# Designing a nanobody against an HPt domain-containing protein

The target was an HPt domain-containing protein from Bacteroidota: MEQPNLNYIKELSGGDAGFEKKLIGVVQTELPQEIAEYEGNMNDSAFAKAAENVHKIKHKLGIVGLEKGYELAIAYEDELKEGKSTLKEEFDSILTAVIHFIKDL

The starting nanobody, numbered sequentially rather than by an antibody scheme, was: QVKLEESGGGLVQAGGSLRLSCAASGSISRISVYGWFRQAPGKEREFVADIWVFRGSTYYADSVKGRFTIYRDNYKNTVYLQMNSLKPEDTAVYYCNAEDFVRSVEYWGQGTQVTVSS

Backbone model:
């Protein structure tokens, strides 16, 4: 089972500790808000807008090293655009794991 | 600012191949991922493929998996989409895309038309 991690952030930062901290900060600041918007749109059955939220969220999943989570989010974004939500439970499970991960940073 | 310039589109017969190019310039040092999207008339823009900087991971839509290959040339700052076994359903405007994670902004090219005739 893959786990969120900072390996990609460190590679993208190239050893620049200041830039690494900024990248972590962007995730910590933006992801909770993006998840809240996603949840609101799903509660309203606004699947097209939820897909826009998933688009932004998936990039944060990729940034924290979730390669399979990123692939799932691609499929989930696409099905939401078609009015389907069959991957919701699996996607939400990933969000829970990432939120716990970024709180401990 | 980041500028993305696509090229390589055109008219091709079904079963044929094309290679799209996307030249990136400007403030590109912090781009995390480059990708291709496409939009057919009357349809939503849809994901085709992307590639992650440094990590090199690639991802594909199911509809193109096995037929399309995305890759980068780091020296030229150019992203390519090799499209093989083209089908009429692949007819669309193809857009290059880049994600600047730190600024929370996406950049888009102006698009290149791909037309696949039967």
């Amino acid at each position: 089972m893959e786990q969120p991690n900072l390996n990609y952030i460190k590679e993208l930062s190239g050893g620049d500790a200041g830039f690494e901290k900024k990248l972590i900060g962007v995730v910590q600041t933006e992801l909770p808000q993006e998840i809240a918007e996603y949840e609101g749109n799903m509660n309203d059955s606004a699947f097209a807008k939820a897909a826009e939220n998933v688009h932004k969220i998936k990039h944060k999943l990729g940034i924290v090293g979730l390669e399979k989570g990123y692939e799932l989010a691609i499929a989930y974004e696409d099905e939401l655009k078609e009015g389907k939500s069959t991957l919701k439970e699996e996607f939400d499970s990933i969000l829970t794991a990432v939120i716990h991960f970024i709180k401990d940073l | 600012q980041v500028k993305l310039e696509e090229s390589g589109g055109g008219l091709v017969q079904a079963g044929g191949s094309l290679r799209l190019s996307c030249a990136a310039s400007g403030s590109i040092s912090r781009i995390s991922v480059y990708g291709w999207f496409r939009q057919a008339p009357g349809k939503e823009r849809e994901f085709v493929a992307d590639i992650w900087v440094f990590r090199g991971s690639t991802y594909y839509a199911d509809s193109v998996k096995g037929r399309f290959t995305i890759y980068r040339d780091n020296y030229k700052n150019t992203v390519y989409l090799q499209m093989n076994s083209l089908k009429p359903e692949d007819t669309a405007v193809y857009y290059c895309n880049a994600e600047d994670f730190v600024r929370s902004v996406e950049y888009w090219g102006q698009g290149t038309q791909v037309t696949v005739s039967s």

All structures and binding changes described here were predicted by computation, not observed experimentally.

## Trial 1: F101K

Binding was evaluated for F101K, which was predicted to hurt it severely. In the binder's CDR3, Phe101 had rested against target Leu23, Val26, Val27, Lys60 and Ile63. The lysine variant could not be placed reliably, probably because a positive charge suited neither this largely nonpolar patch nor the nearby Lys60.

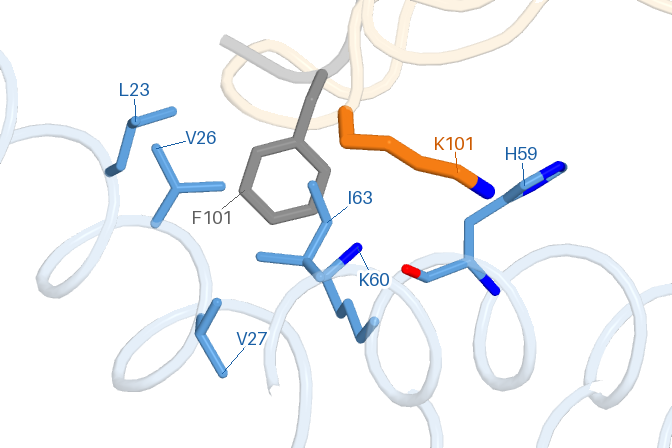
F101K is overlaid on the earlier pose, with the old side chain gray, the new one orange, and target residues including Leu23, Val26 and Ile63 blue. The close-ups each come from a single predicted structure, whose polar contacts are dashed; the description keeps to bonds found in a majority of the models.

## Trial 2: S32V/Y59V

The model indicated that S32V/Y59V greatly weakened the interface. In CDR1, Ser32 had formed a backbone hydrogen bond to target Tyr8, whereas valine touched target Leu12 instead. In CDR2, Val59 kept the tyrosine's contacts with target Tyr70, Glu71 and Ile74 but missed Glu67. Neighboring polar bonds also disappeared, and either replacement could have been responsible.

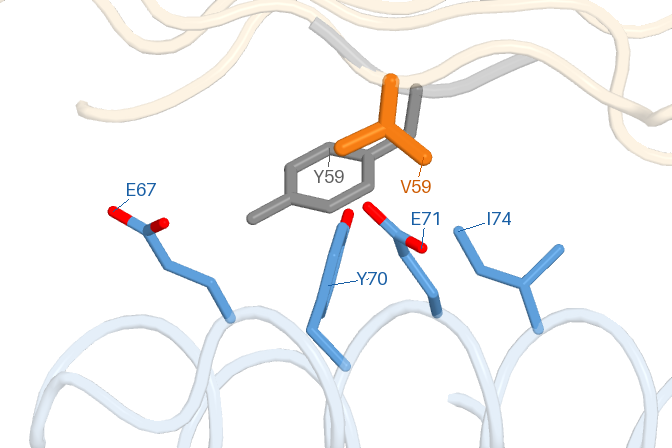
Y59V is shown with target Glu67, Tyr70, Glu71 and Ile74.

## Trial 3: E106K

Predicted engagement of the target by the E106K variant waned sharply. Glu106 in CDR3 had lain against target His55 and hydrogen-bonded to it. Lysine, which cannot accept such a bond, left the binding mode uncertain.

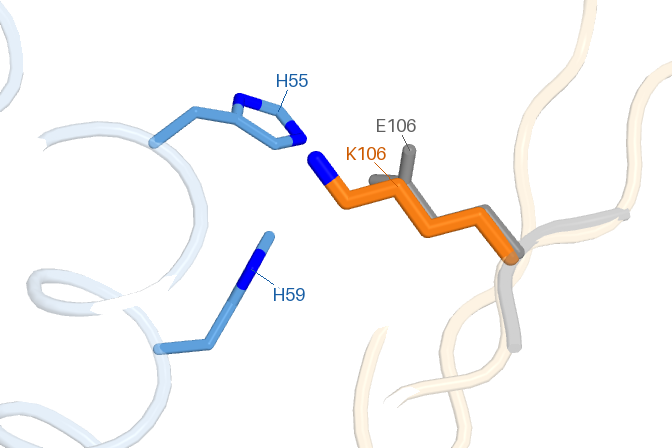
E106K is overlaid on the earlier pose beside target His55 and His59.

## Trial 4: V102E

The sequence containing V102E was predicted to bind about as tightly as the parent sequence. Val102 in CDR3 had touched target Phe19, Lys22 and Leu23. Glutamate lost Leu23 but formed a salt bridge with Lys22, while other polar bonds came and went. Gains and losses apparently balanced, and the replacement was not kept.

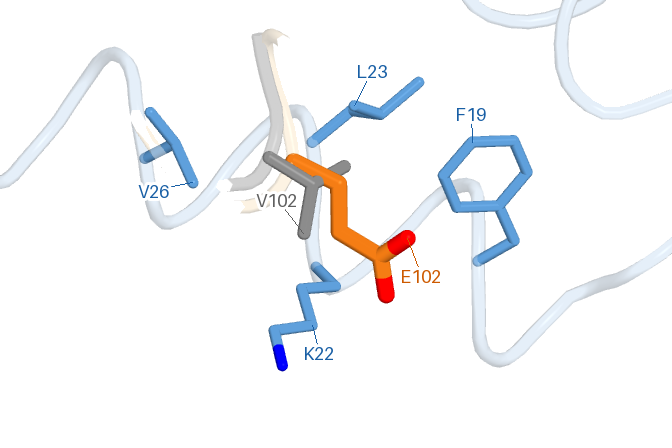
V102E is shown with target Phe19, Lys22 and Leu23.

## Trial 5: R55D

For R55D, the prediction was a large reduction in binding. Arg55 in CDR2 had contacted target Tyr8, hydrogen-bonded to the target's Gly62 backbone and formed a salt bridge with its Glu67. Aspartate yielded no dependable pose, plausibly because a short acidic side chain could not make those bonds and repelled the glutamate.

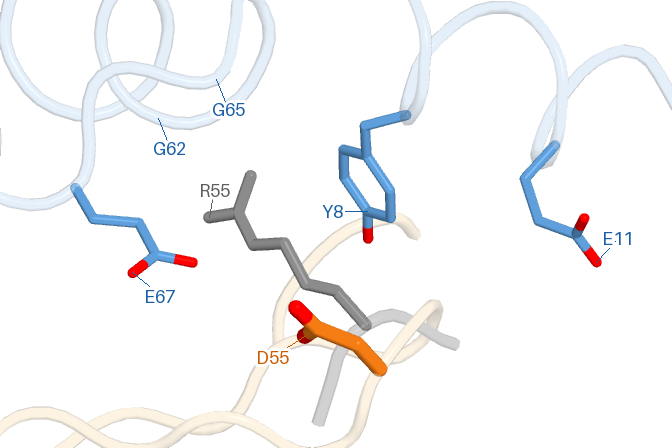
R55D is shown with target Tyr8, Gly62 and Glu67.

## Trial 6: R55K/S57A

Evaluation of R55K/S57A predicted that it hurt binding. Neither new CDR2 residue held a lasting contact, so both Arg55's salt bridge and Ser57's hydrogen bond to target Glu67 were gone. Preserving the positive charge was not enough in this pairing.

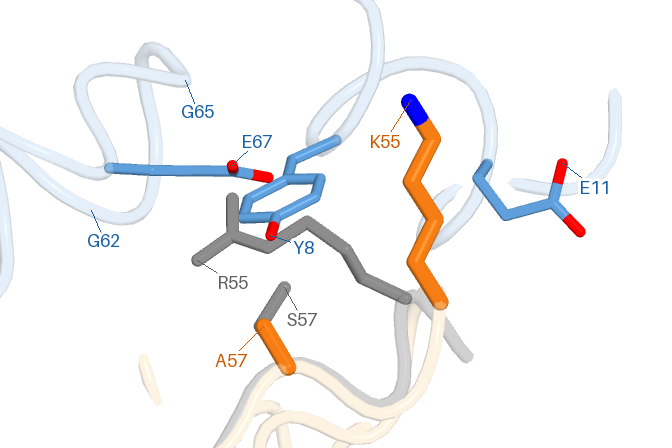
R55K/S57A is shown with target Tyr8, Gly62 and Glu67.

## Trial 7: E99Y/E106L

According to the model, E99Y/E106L weakened the interface. Tyr99 in CDR3 lay against target His59, as glutamate had. Leu106 lost the hydrogen bond to target His55 and only grazed that residue, making it the likelier cause, although neither replacement was isolated here.

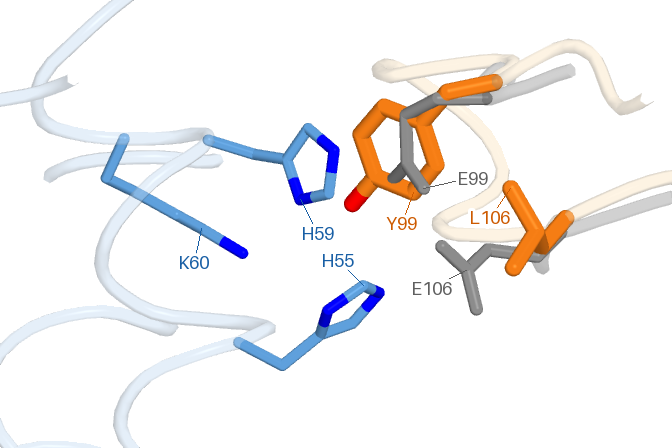
E99Y/E106L is shown with target His55, His59 and Lys60.

## Trial 8: S32N/S57N

Predicted engagement by the S32N/S57N variant intensified. Asn32 gave up serine's backbone hydrogen bond to target Tyr8 and merely brushed Tyr8 and Leu12, while Asn57 preserved the hydrogen bond to target Glu67. Binder Arg55 gained a salt bridge with target Glu11 but lost its bond to Gly62. These mixed changes did not clearly explain the gain. The variant became the parent sequence.

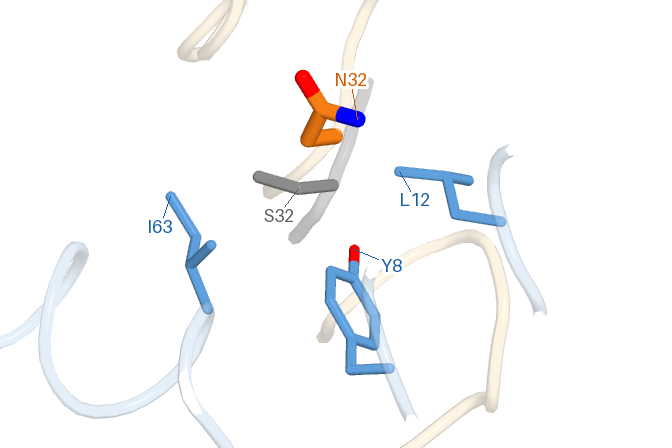
S32N is shown with target Tyr8, Leu12 and Ile63.

## Trial 9: V102L

The sequence containing V102L bound more loosely in the model. Valine in the new parent sequence touched target Phe19 and Lys22, and the longer leucine also reached Leu23. The added contact offered no explanation for the decline.

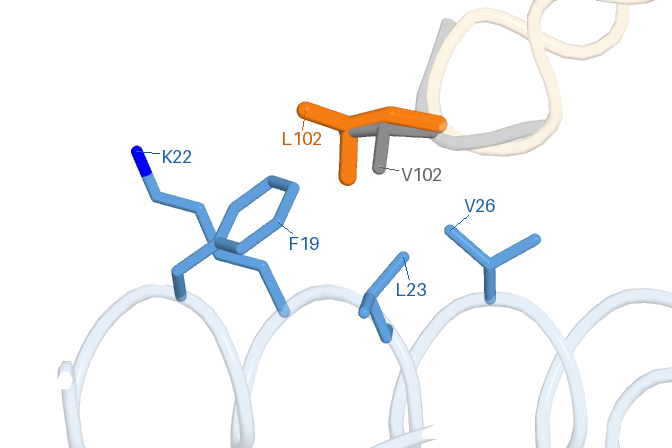
V102L is shown with target Phe19, Lys22 and Leu23.

## Trial 10: S104N

The prediction for S104N was reduced binding. Ser104 in CDR3 had hydrogen-bonded to target Glu30, whereas asparagine bonded to target Lys60. The small hydroxyl's link to the acid appeared to be the more useful one.

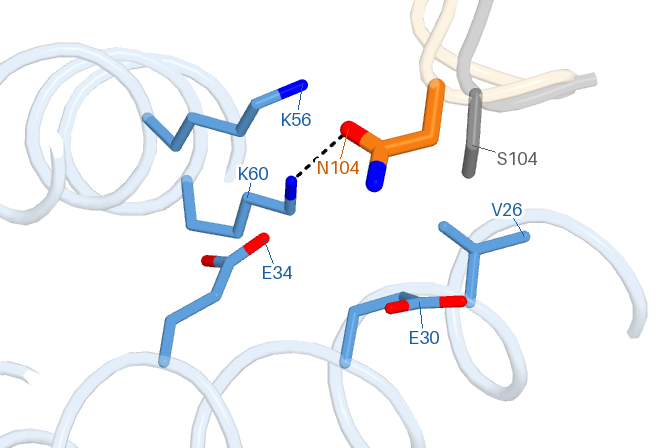
S104N is shown with target Glu30 and Lys60.

## Trial 11: E99Y

Binding was evaluated for E99Y alone, which was predicted to help. Tyrosine lost the hydrogen bond that Glu99 now made to target His59 but stayed against that residue, perhaps offering its ring a broader surface. This pointed to E106L as the liability in trial 7, although the parent sequence had since changed. E99Y was carried forward.

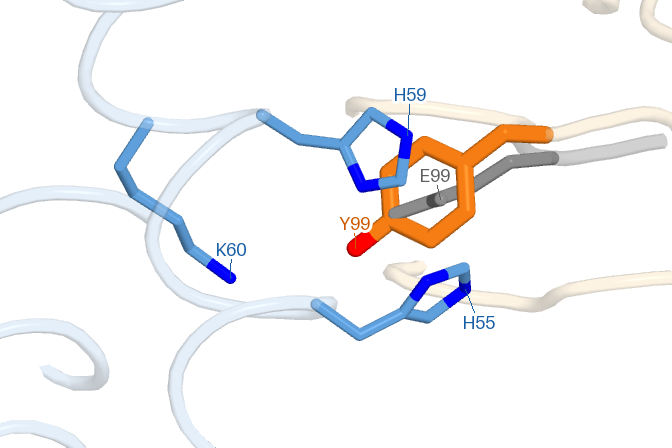
E99Y is shown with target His55, His59 and Lys60.

## Trial 12: F54Y

The model indicated that F54Y weakened the interface. Both rings at this CDR2 position contacted target Tyr8, Glu11 and Leu12, although binder Phe101 lost Tyr8 in the variant. The added hydroxyl found no hydrogen-bond partner on the target and may have been costly to accommodate.

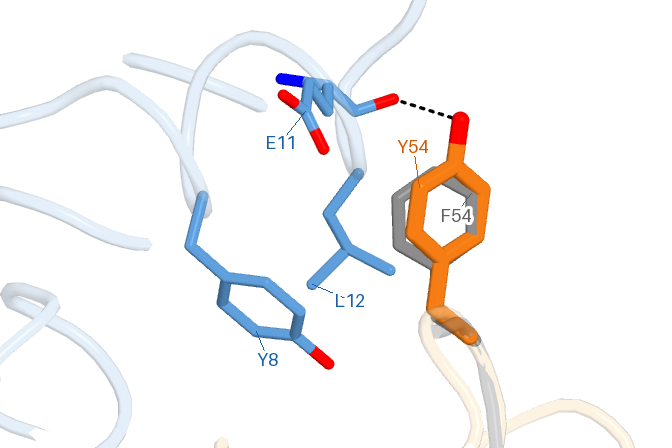
F54Y is shown with target Tyr8, Glu11 and Leu12.

## Trial 13: F54M/S104A

Predicted engagement by the F54M/S104A variant fell steeply. Methionine kept phenylalanine's contacts with target Tyr8, Glu11 and Leu12, but Ala104, lacking a hydroxyl, could not hydrogen-bond to target Glu30. Binder Phe101 also traded target Tyr8 and His59 for Leu23 and Val27. The result echoed trial 10, though methionine may have contributed.

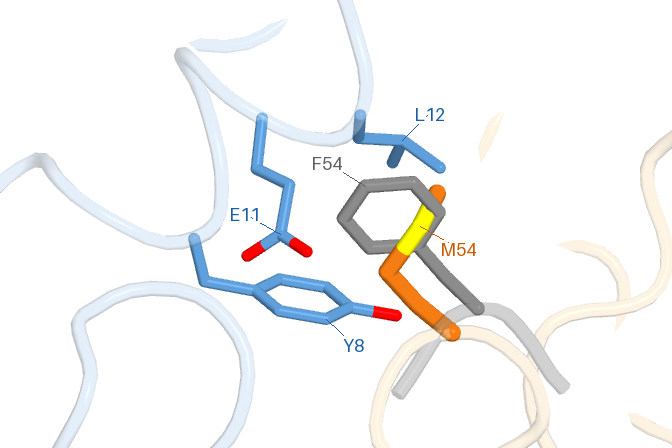
F54M is shown with target Tyr8, Glu11 and Leu12.

## Trial 14: W52M/F101M

The sequence containing W52M/F101M was expected to bind more loosely. In CDR2, Met52 retained tryptophan's contacts with target Tyr8 and Tyr70 but lost Gly62. Met101 left phenylalanine's site at target Tyr8, His59 and Ile63 for Leu12, Phe19 and Leu23. Flexible chains may have filled these sites less well than rings, though their effects were not separated.

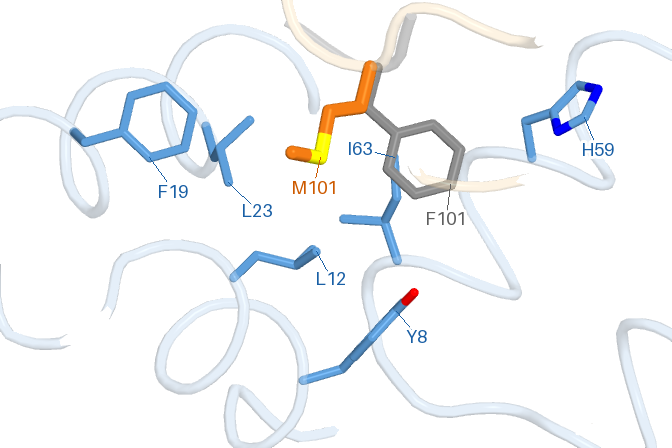
F101M is shown with target Tyr8, Leu12, Phe19, Leu23, His59 and Ile63.

## Trial 15: W52Y/R55K

For W52Y/R55K, the model predicted much weaker binding. Tyr52, like methionine, touched target Tyr8 and Tyr70 but missed Gly62. Lys55 kept arginine's salt bridge with target Glu11 but lost its contact with Tyr8. The broad indole and guanidinium groups may both have mattered, but the pair could not show which mattered more.

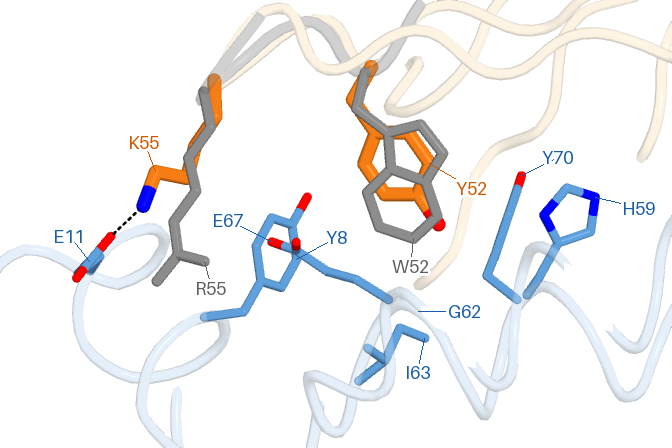
W52Y/R55K is shown with target Tyr8, Glu11, Gly62 and Tyr70.

## Trial 16: F54L/V105A

Evaluation of F54L/V105A predicted that it helped binding. Leucine preserved phenylalanine's contacts with target Tyr8, Glu11 and Leu12, while CDR3 position 105 made no persistent contact before or after. Binder Arg55 settled against target Glu11, and Asn57 lost its bond to target Glu67. A snugger leucine or an indirect effect on the loop could have explained the gain. Both replacements entered the parent sequence.

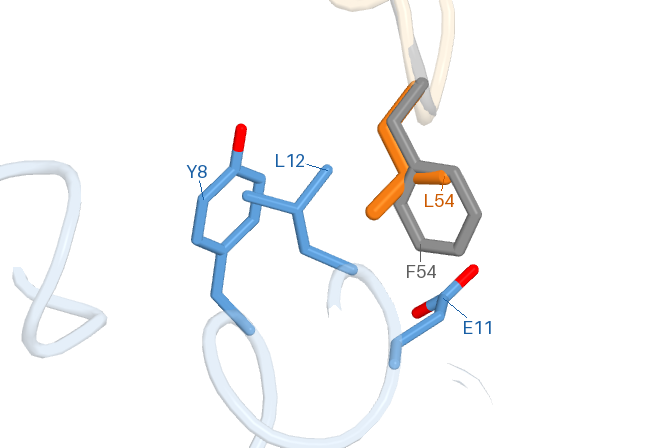
F54L is shown with target Tyr8, Glu11 and Leu12.

## Trial 17: Y59A/Y99S

The model indicated that Y59A/Y99S greatly weakened the interface. Tyr59 had spanned target Tyr70, Glu71 and Ile74, but alanine reached only Tyr70. Ser99 scarcely met target His59, where tyrosine had rested. The lost aromatic surface at either or both sites was the probable cause.

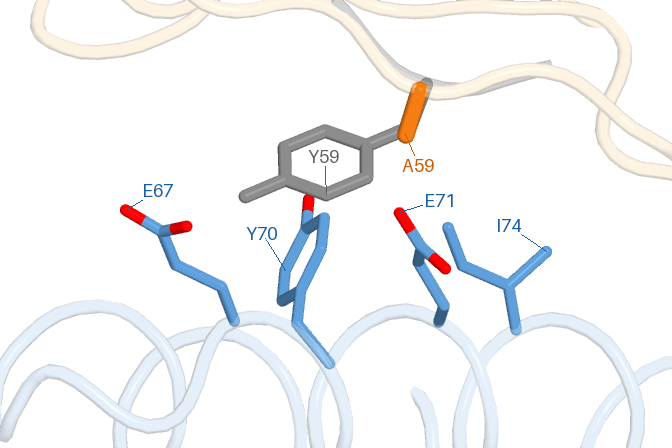
Y59A is shown with target Tyr70, Glu71 and Ile74.

## The resulting design and the target's preferences

The best design came from trial 16 and carried S32N/F54L/S57N/E99Y/V105A. It had a confidently modelled interface and was predicted to bind far better than the starting nanobody.

Its sequence was: QVKLEESGGGLVQAGGSLRLSCAASGSISRINVYGWFRQAPGKEREFVADIWVLRGNTYYADSVKGRFTIYRDNYKNTVYLQMNSLKPEDTAVYYCNAYDFVRSAEYWGQGTQVTVSS

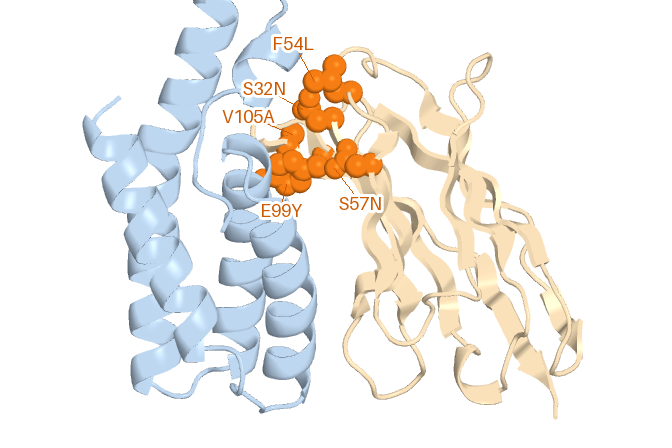
The final complex is shown with the target pale blue, the binder pale orange and side chains differing from the start as orange spheres.

The predictions favored large aromatic side chains against the target's helices: Phe101 at target Tyr8, His59 and Ile63, Tyr99 at His59, Trp52 at Tyr8, Gly62 and Tyr70, and Tyr59 at Tyr70, Glu71 and Ile74. The evidence for Trp52 and Tyr59 came only from paired replacements. Binder position 54 did best with leucine, alongside Ala105, while valine sufficed at 102.

The favored polar partners were binder Arg55 for target Glu11 and Glu67, Ser104 for Glu30, and Glu106 for His55. Framework residues Phe37, Arg45 and Phe47, along with Asp50 in CDR2, also contacted the target but were never varied.

The predictions argued against reversing the charge at binder positions 55 or 106, placing lysine at 101, giving up the hydroxyl at 104, or shrinking the aromatic residues at 52, 59, 99 and 101. Extra bulk at 54 or 102 was also disfavored, even when it kept or added contacts.